Target, a Tat pathway signal protein from Haloferax: MNRRHFLASTGAIATTAIAGCSALSNFGKKLNVTIINRDQERRFVWLELLRKNADELDEATVFDGEIQIPAASDTEASVVKRDDIAESRPYVVRIDILNVRRRIAPYHFYPDCVGEDGPEERLYIDISTADDGRTHVDFNQNGC

Starting binder, a 66-residue minibinder: LKIMIKILKKLKHGFQSFLRKFLFGNYDDDDVNEENIEKRMKIVKKLKKIYKYIKKKLIIYFLYIA

Backbone model:
């Protein structure tokens, strides 16, 4: 597989077309965030949503704030929703979890429900404990 | 109006940066337990009220001199 040829062709077409048309056609659509805590301890997080093309950090920040997520029960994960948190645009998503000293890699969110009469975008942030005992964070987006 | 919006945005950013450091700072020390989290959240609630009051006064001041 020629990855250089495939990546250049796919990336250029998809990025250019979606970015131009998506920005105009997604006016008014919102991003929703769901945080899932599978651990049996309360989680305290700081969530940030940063626009990718802003010149300064304070201009880039669309959301930043603390969110508490209750402990999971023996049988169910705990879920917190923040609907209409931002406009449906590309973001760098950063999360910090209290008492978790390891840096969590940022997630690069791109809207993928463009130009459809379907659901608004929903970003899922899933907090769990890995086999080695370390806190694990997984990011997913809803299907369209 | 543009200058006022810029000042309010910088004030918000500075306040949020302070809150982040207050809540999540000092990771090298002992873990923050549930009781201490509740104490910090009570302080944060008060600080948010103070911030909202200052912001309101600042908006009124800008509207008065404009």

The target site centers on the strand residues F44 and W46 and the loop residue L98. Around them lie acidic E48, D58, D64, E66 and D96 and basic R42, R101 and R103. The binder meets this surface with two helices and the loop between them.

Every structure and binding effect described here is a computational prediction, not a measurement. Each candidate edits the template, the best binder so far, and is compared with it.

## Candidate 1: Y27N+D29A

Problem: In the binder's loop, Y27 grazes target R101 and the backbone of D29 hydrogen-bonds to it. What does Y27N+D29A do?

Solution: The ranking is essentially unchanged, and the template stays. Neither new residue keeps a steady contact, suggesting that these positions contribute little at this stage.

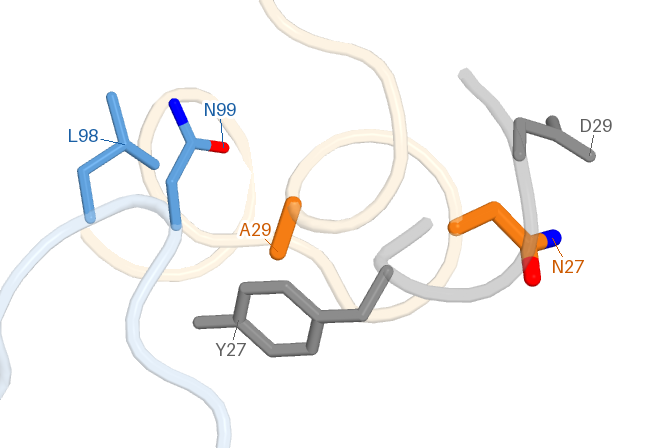
Y27N+D29A near target L98 and N99, with old side chains gray, new ones orange and target residues blue. Only one of the repeated predictions is pictured each time, with dashes for its possible hydrogen bonds; some don't hold up in repeat predictions, and the text doesn't count them.

## Candidate 2: F24A+D31Y

Problem: F24, in the first helix, rests against target residues 44–46 and 96–98. Loop residue D31 touches target N99 and forms a salt bridge with R101. How does F24A+D31Y fare?

Solution: It ranks far lower, with no reliable binding pose. Alanine may leave a central space empty, and tyrosine removes a charge pair, but their effects cannot be separated.

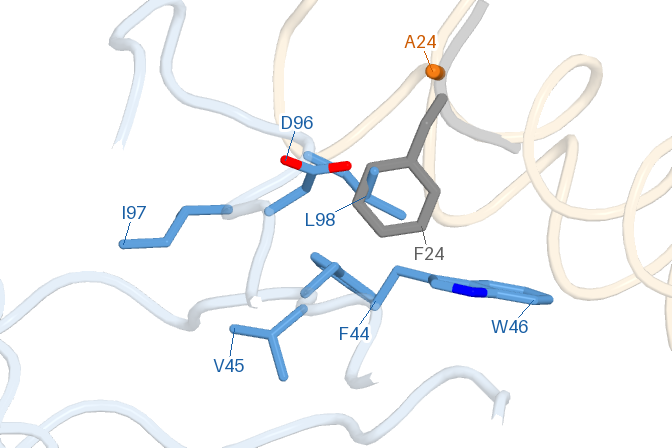
F24A with target F44, W46, D96 and L98.

## Candidate 3: R20W+V44H

Problem: R20, in the first helix, lies on target W46 and pairs with E48 and D96. Binder V44, in the second helix, brushes target E66. What follows from R20W+V44H?

Solution: The predicted loss is large, and the binder's placement becomes uncertain. Removing a positive charge beside two acids is a plausible cause, though V44H may contribute.

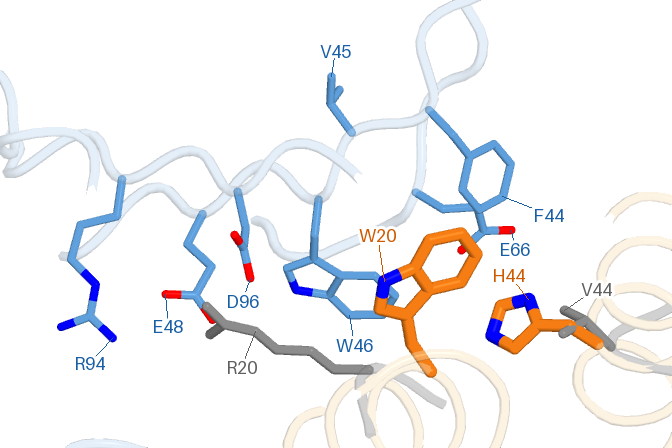
R20W+V44H with target W46, E48, E66 and D96.

## Candidate 4: M41K

Problem: M41, in the second helix, leans on target E66. What is the effect of M41K?

Solution: The calculation strongly disfavors it and finds no dependable pose. Lysine might seem to suit a neighboring glutamate, so the contacts do not explain this. The position may need uncharged packing.

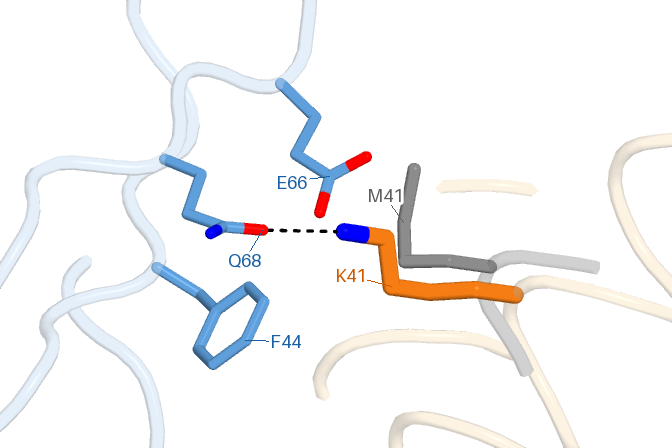
M41K with target F44, E66 and Q68.

## Candidate 5: F24R

Problem: The ring of binder F24 touches target F44, V45, W46, D96, I97 and L98. How does F24R compare?

Solution: It ranks higher and becomes the template. R24 packs against target D96 and L98, forms a salt bridge with D96 and hydrogen-bonds to the backbone of L98 and V100. Binder R20 gives up its own bridge to D96, while L23 gains contact with target W46 and L98. Arginine probably suits this spot because its long stem packs while its tip satisfies polar groups.

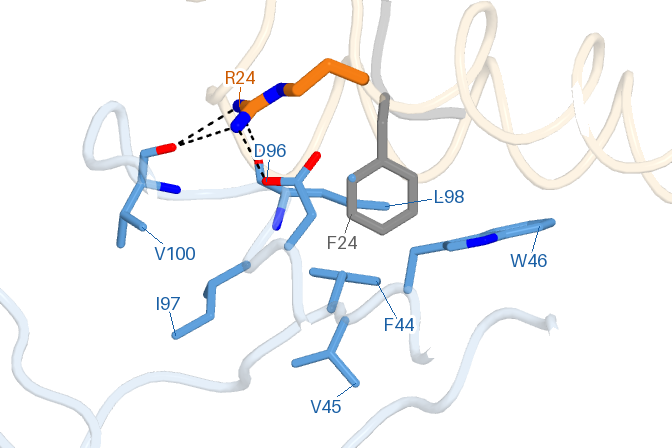
F24R with target W46, D96, L98 and V100.

## Candidate 6: I37L

Problem: I37, in the second helix, sits against target F44, L98 and N99. What does I37L change?

Solution: It brings a large predicted loss. Leucine keeps F44 and N99 but loses L98, and binder E38 loses its contact with target F44. The two side chains are equal in size, so isoleucine's earlier branching may fit the surface better.

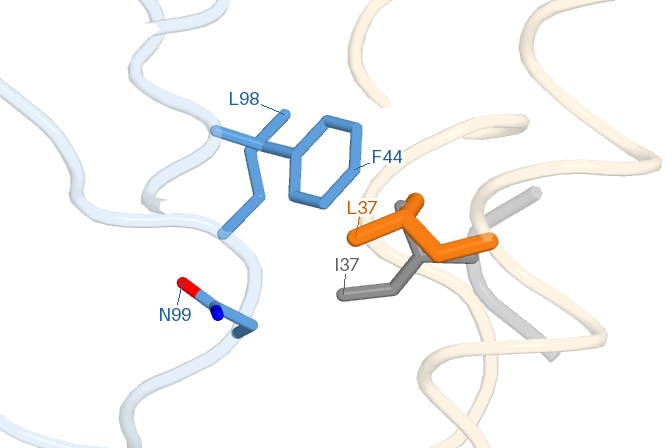
I37L with target F44, L98 and N99.

## Candidate 7: S17R

Problem: S17, in the first helix, has no lasting target contact. Where does S17R rank?

Solution: It comes out about level and is not carried forward. Arginine finds no steady partner either, which probably explains the indifference.

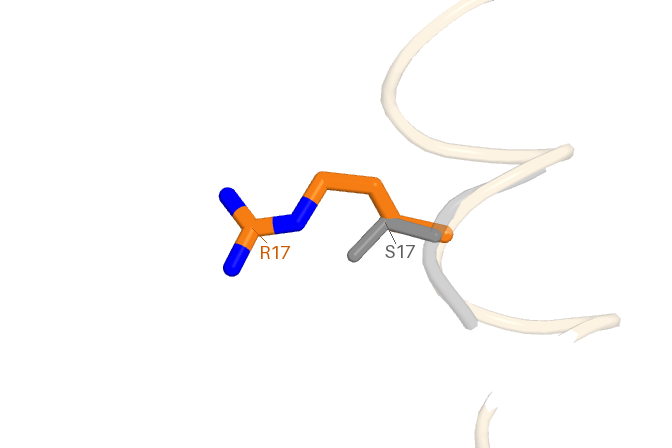
S17R, with no target residue close enough to draw.

## Candidate 8: S17R+I37L

Problem: Binder S17 makes no steady contact, while I37 touches target F44, L98 and N99. What happens with S17R+I37L?

Solution: The pair ranks far lower. Since S17R alone is neutral, I37L is the likely cause. Leucine touches all three target residues this time, so losing L98 cannot be the whole explanation. Binder E38 again loses target F44, hinting at altered packing nearby.

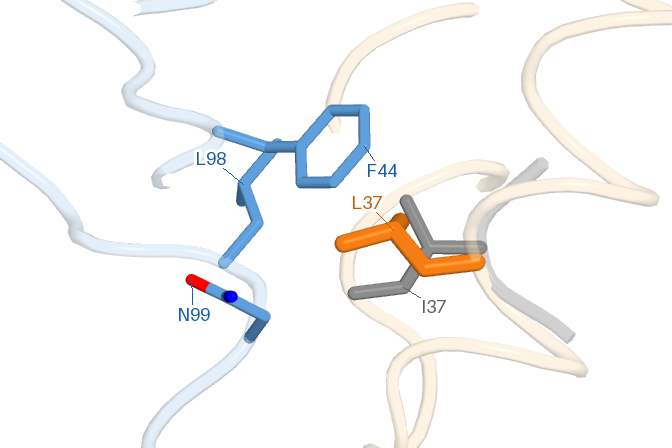
I37L with target F44, L98 and N99.

## Candidate 9: R20K

Problem: Binder R20 now lies on target W46 and pairs with E48. How does the calculation treat R20K?

Solution: It shows no clear preference, so arginine stays. Lysine preserves both interactions, suggesting that either long, positive side chain can serve here.

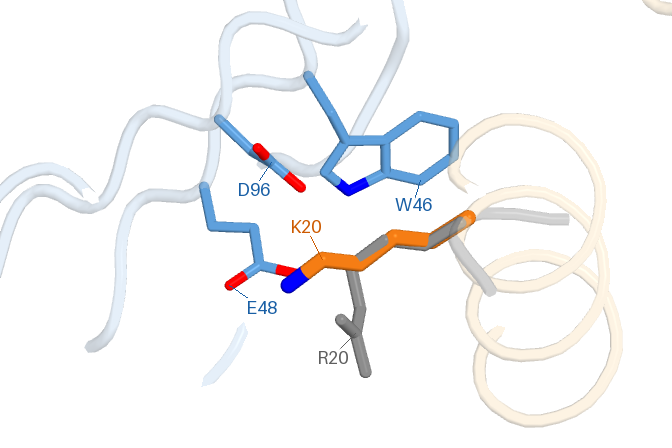
R20K with target W46, E48 and D96.

## Candidate 10: R20L

Problem: Binder R20 combines packing on target W46 with a salt bridge to E48. What comes of R20L?

Solution: It is heavily disfavored by the calculation. Leucine still touches W46 but cannot pair with E48, and binder Q16 and R24 each lose a hydrogen bond to the target backbone. Set beside R20K, this suggests that the charge matters.

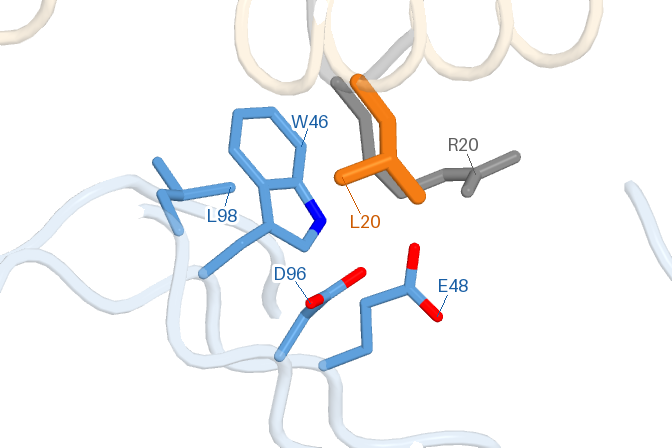
R20L with target W46, E48, D96 and L98.

## Candidate 11: E34F

Problem: E34, in the second helix, pairs with target R42 and touches F44, but lies near the like charge of E41. How does E34F do?

Solution: A large predicted loss results. Phenylalanine packs on R42 and F44 but forfeits the salt bridge, and binder D29 loses its bridge to target R101. These pairings apparently outweigh any relief from repulsion.

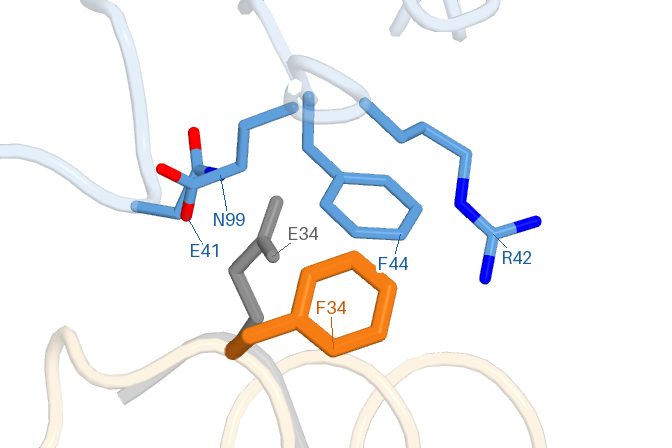
E34F with target E41, R42 and F44.

## Candidate 12: S17R+R20K

Problem: Binder S17 has no steady partner, and R20 contacts target W46 and E48. What does S17R+R20K yield?

Solution: The ranking barely moves, and the template is retained. As in the single edits, R17 stays unengaged and K20 keeps the packing and salt bridge, which likely accounts for the tie.

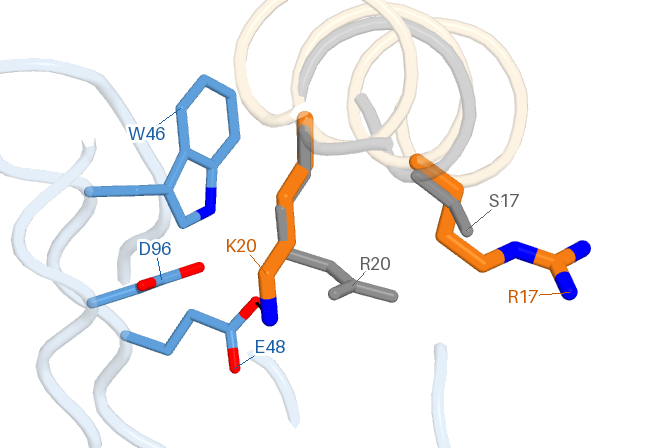
S17R+R20K with target W46, E48 and D96.

## Candidate 13: D29F

Problem: In this template, binder D29 forms a salt bridge with target R101. What is the result of D29F?

Solution: It ranks much lower. Phenylalanine only skims R101. Alanine was tolerated in Candidate 1, before this bridge existed, so the cost may reflect the lost bridge, the ring's bulk or both.

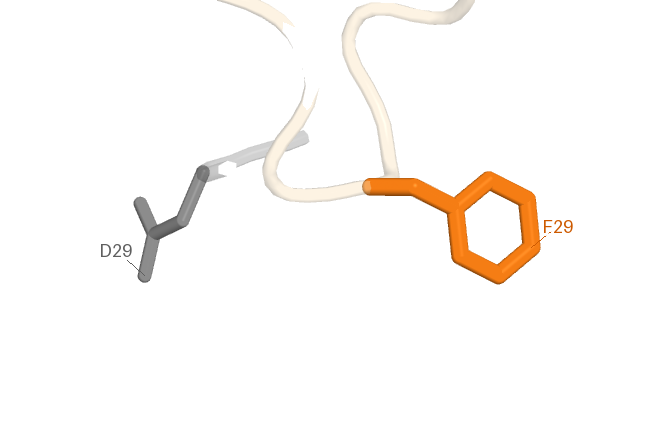
D29F, with no target residue close enough to draw.

## Candidate 14: L23Y+D29W

Problem: L23, in the first helix, nestles against target W46 and L98, while binder D29 pairs with target R101. How does L23Y+D29W compare?

Solution: The calculation disfavors it sharply and gives no trustworthy pose. Tryptophan may repeat the trouble seen with D29F, and tyrosine may crowd the core, but neither edit is tested alone.

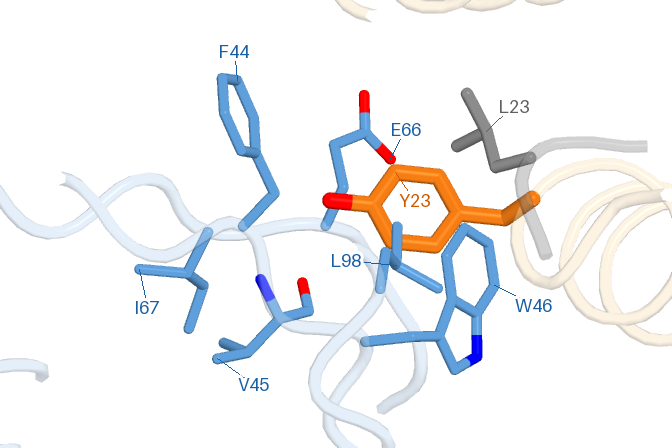
L23Y with target W46, E66 and L98.

## Candidate 15: H13Y+K48R

Problem: H13, in the first helix, packs against target L57 and D58. Binder K48, in the second, pairs with target E66. What does H13Y+K48R do?

Solution: It gives a predicted gain and becomes the template. Both residues keep their partners, and binder L23, E38 and M41 add packing on target E66, R42 and F44, respectively. A larger ring or arginine's broader charged tip may seat the helices better, but neither edit can be credited individually.

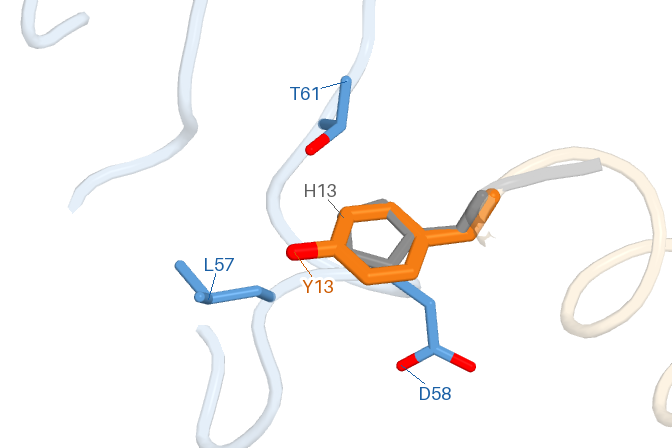
H13Y with target L57, D58 and T61.

## Candidate 16: D31E+I37L

Problem: Binder D31 now just brushes target L98, while I37 rests on target F44, L98 and N99. How does D31E+I37L fare?

Solution: It ranks far below the template. E31 has no steady contact, L37 keeps all three partners, and binder Y27 loses its contacts with target R101 and R103. The earlier results make I37L the likelier cause, though D31E may share responsibility.

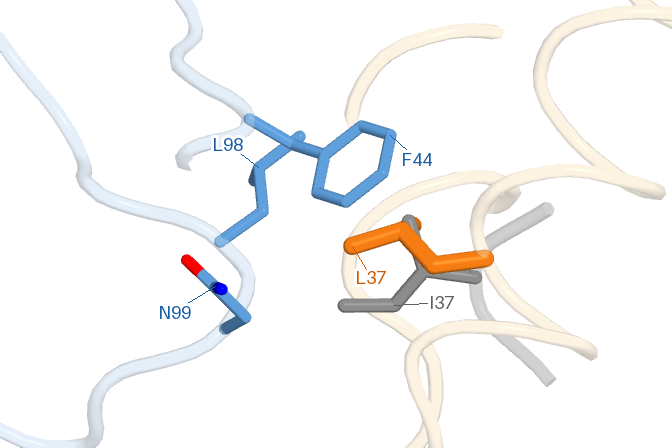
I37L with target F44, L98 and N99.

## What the predictions favor

The best design is Candidate 15, carrying H13Y+F24R+K48R. It ranks far higher than the starting binder and has a confidently modelled interface.

Final binder: LKIMIKILKKLKYGFQSFLRKFLRGNYDDDDVNEENIEKRMKIVKKLRKIYKYIKKKLIIYFLYIA

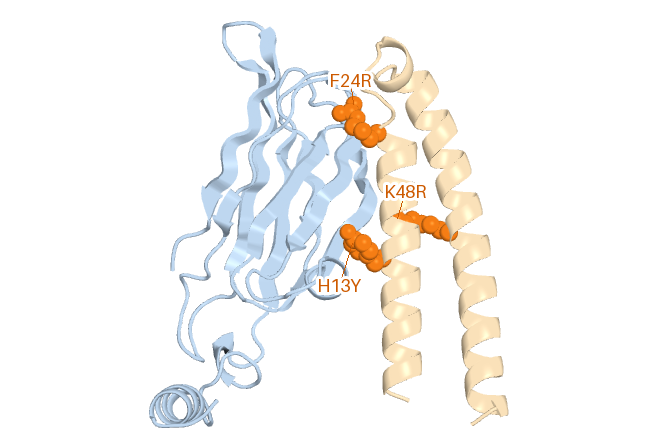
The final complex, with the target pale blue, the binder pale orange and side chains that differ from the start as orange spheres.

The predictions favor a nonpolar center with matching charges around it. Binder L19, L23, I37 and M41 together cover target F44, W46 and L98, with isoleucine strongly preferred over leucine at 37. Binder Q16 hydrogen-bonds to target D64, though it is never varied.

Facing the target's acids, the calculation favors arginine at binder position 24 for D96 and the nearby backbone, and arginine or lysine at 20 for E48. Tyrosine at 13, against target L57 and D58, and arginine at 48, against target E66, are supported as a pair. Facing the target's arginines, the favored design keeps acids at 29 for R101 and at 34 and 38 for R42, while binder Y27 lies against target R101 and R103.

The edits to avoid, by these predictions, are those that trade the salt bridges at binder positions 20, 29 or 34 for hydrophobic side chains, or put lysine at 41 or leucine at 37. Adding a positive charge at 17, which has no steady target contact, offers no predicted benefit.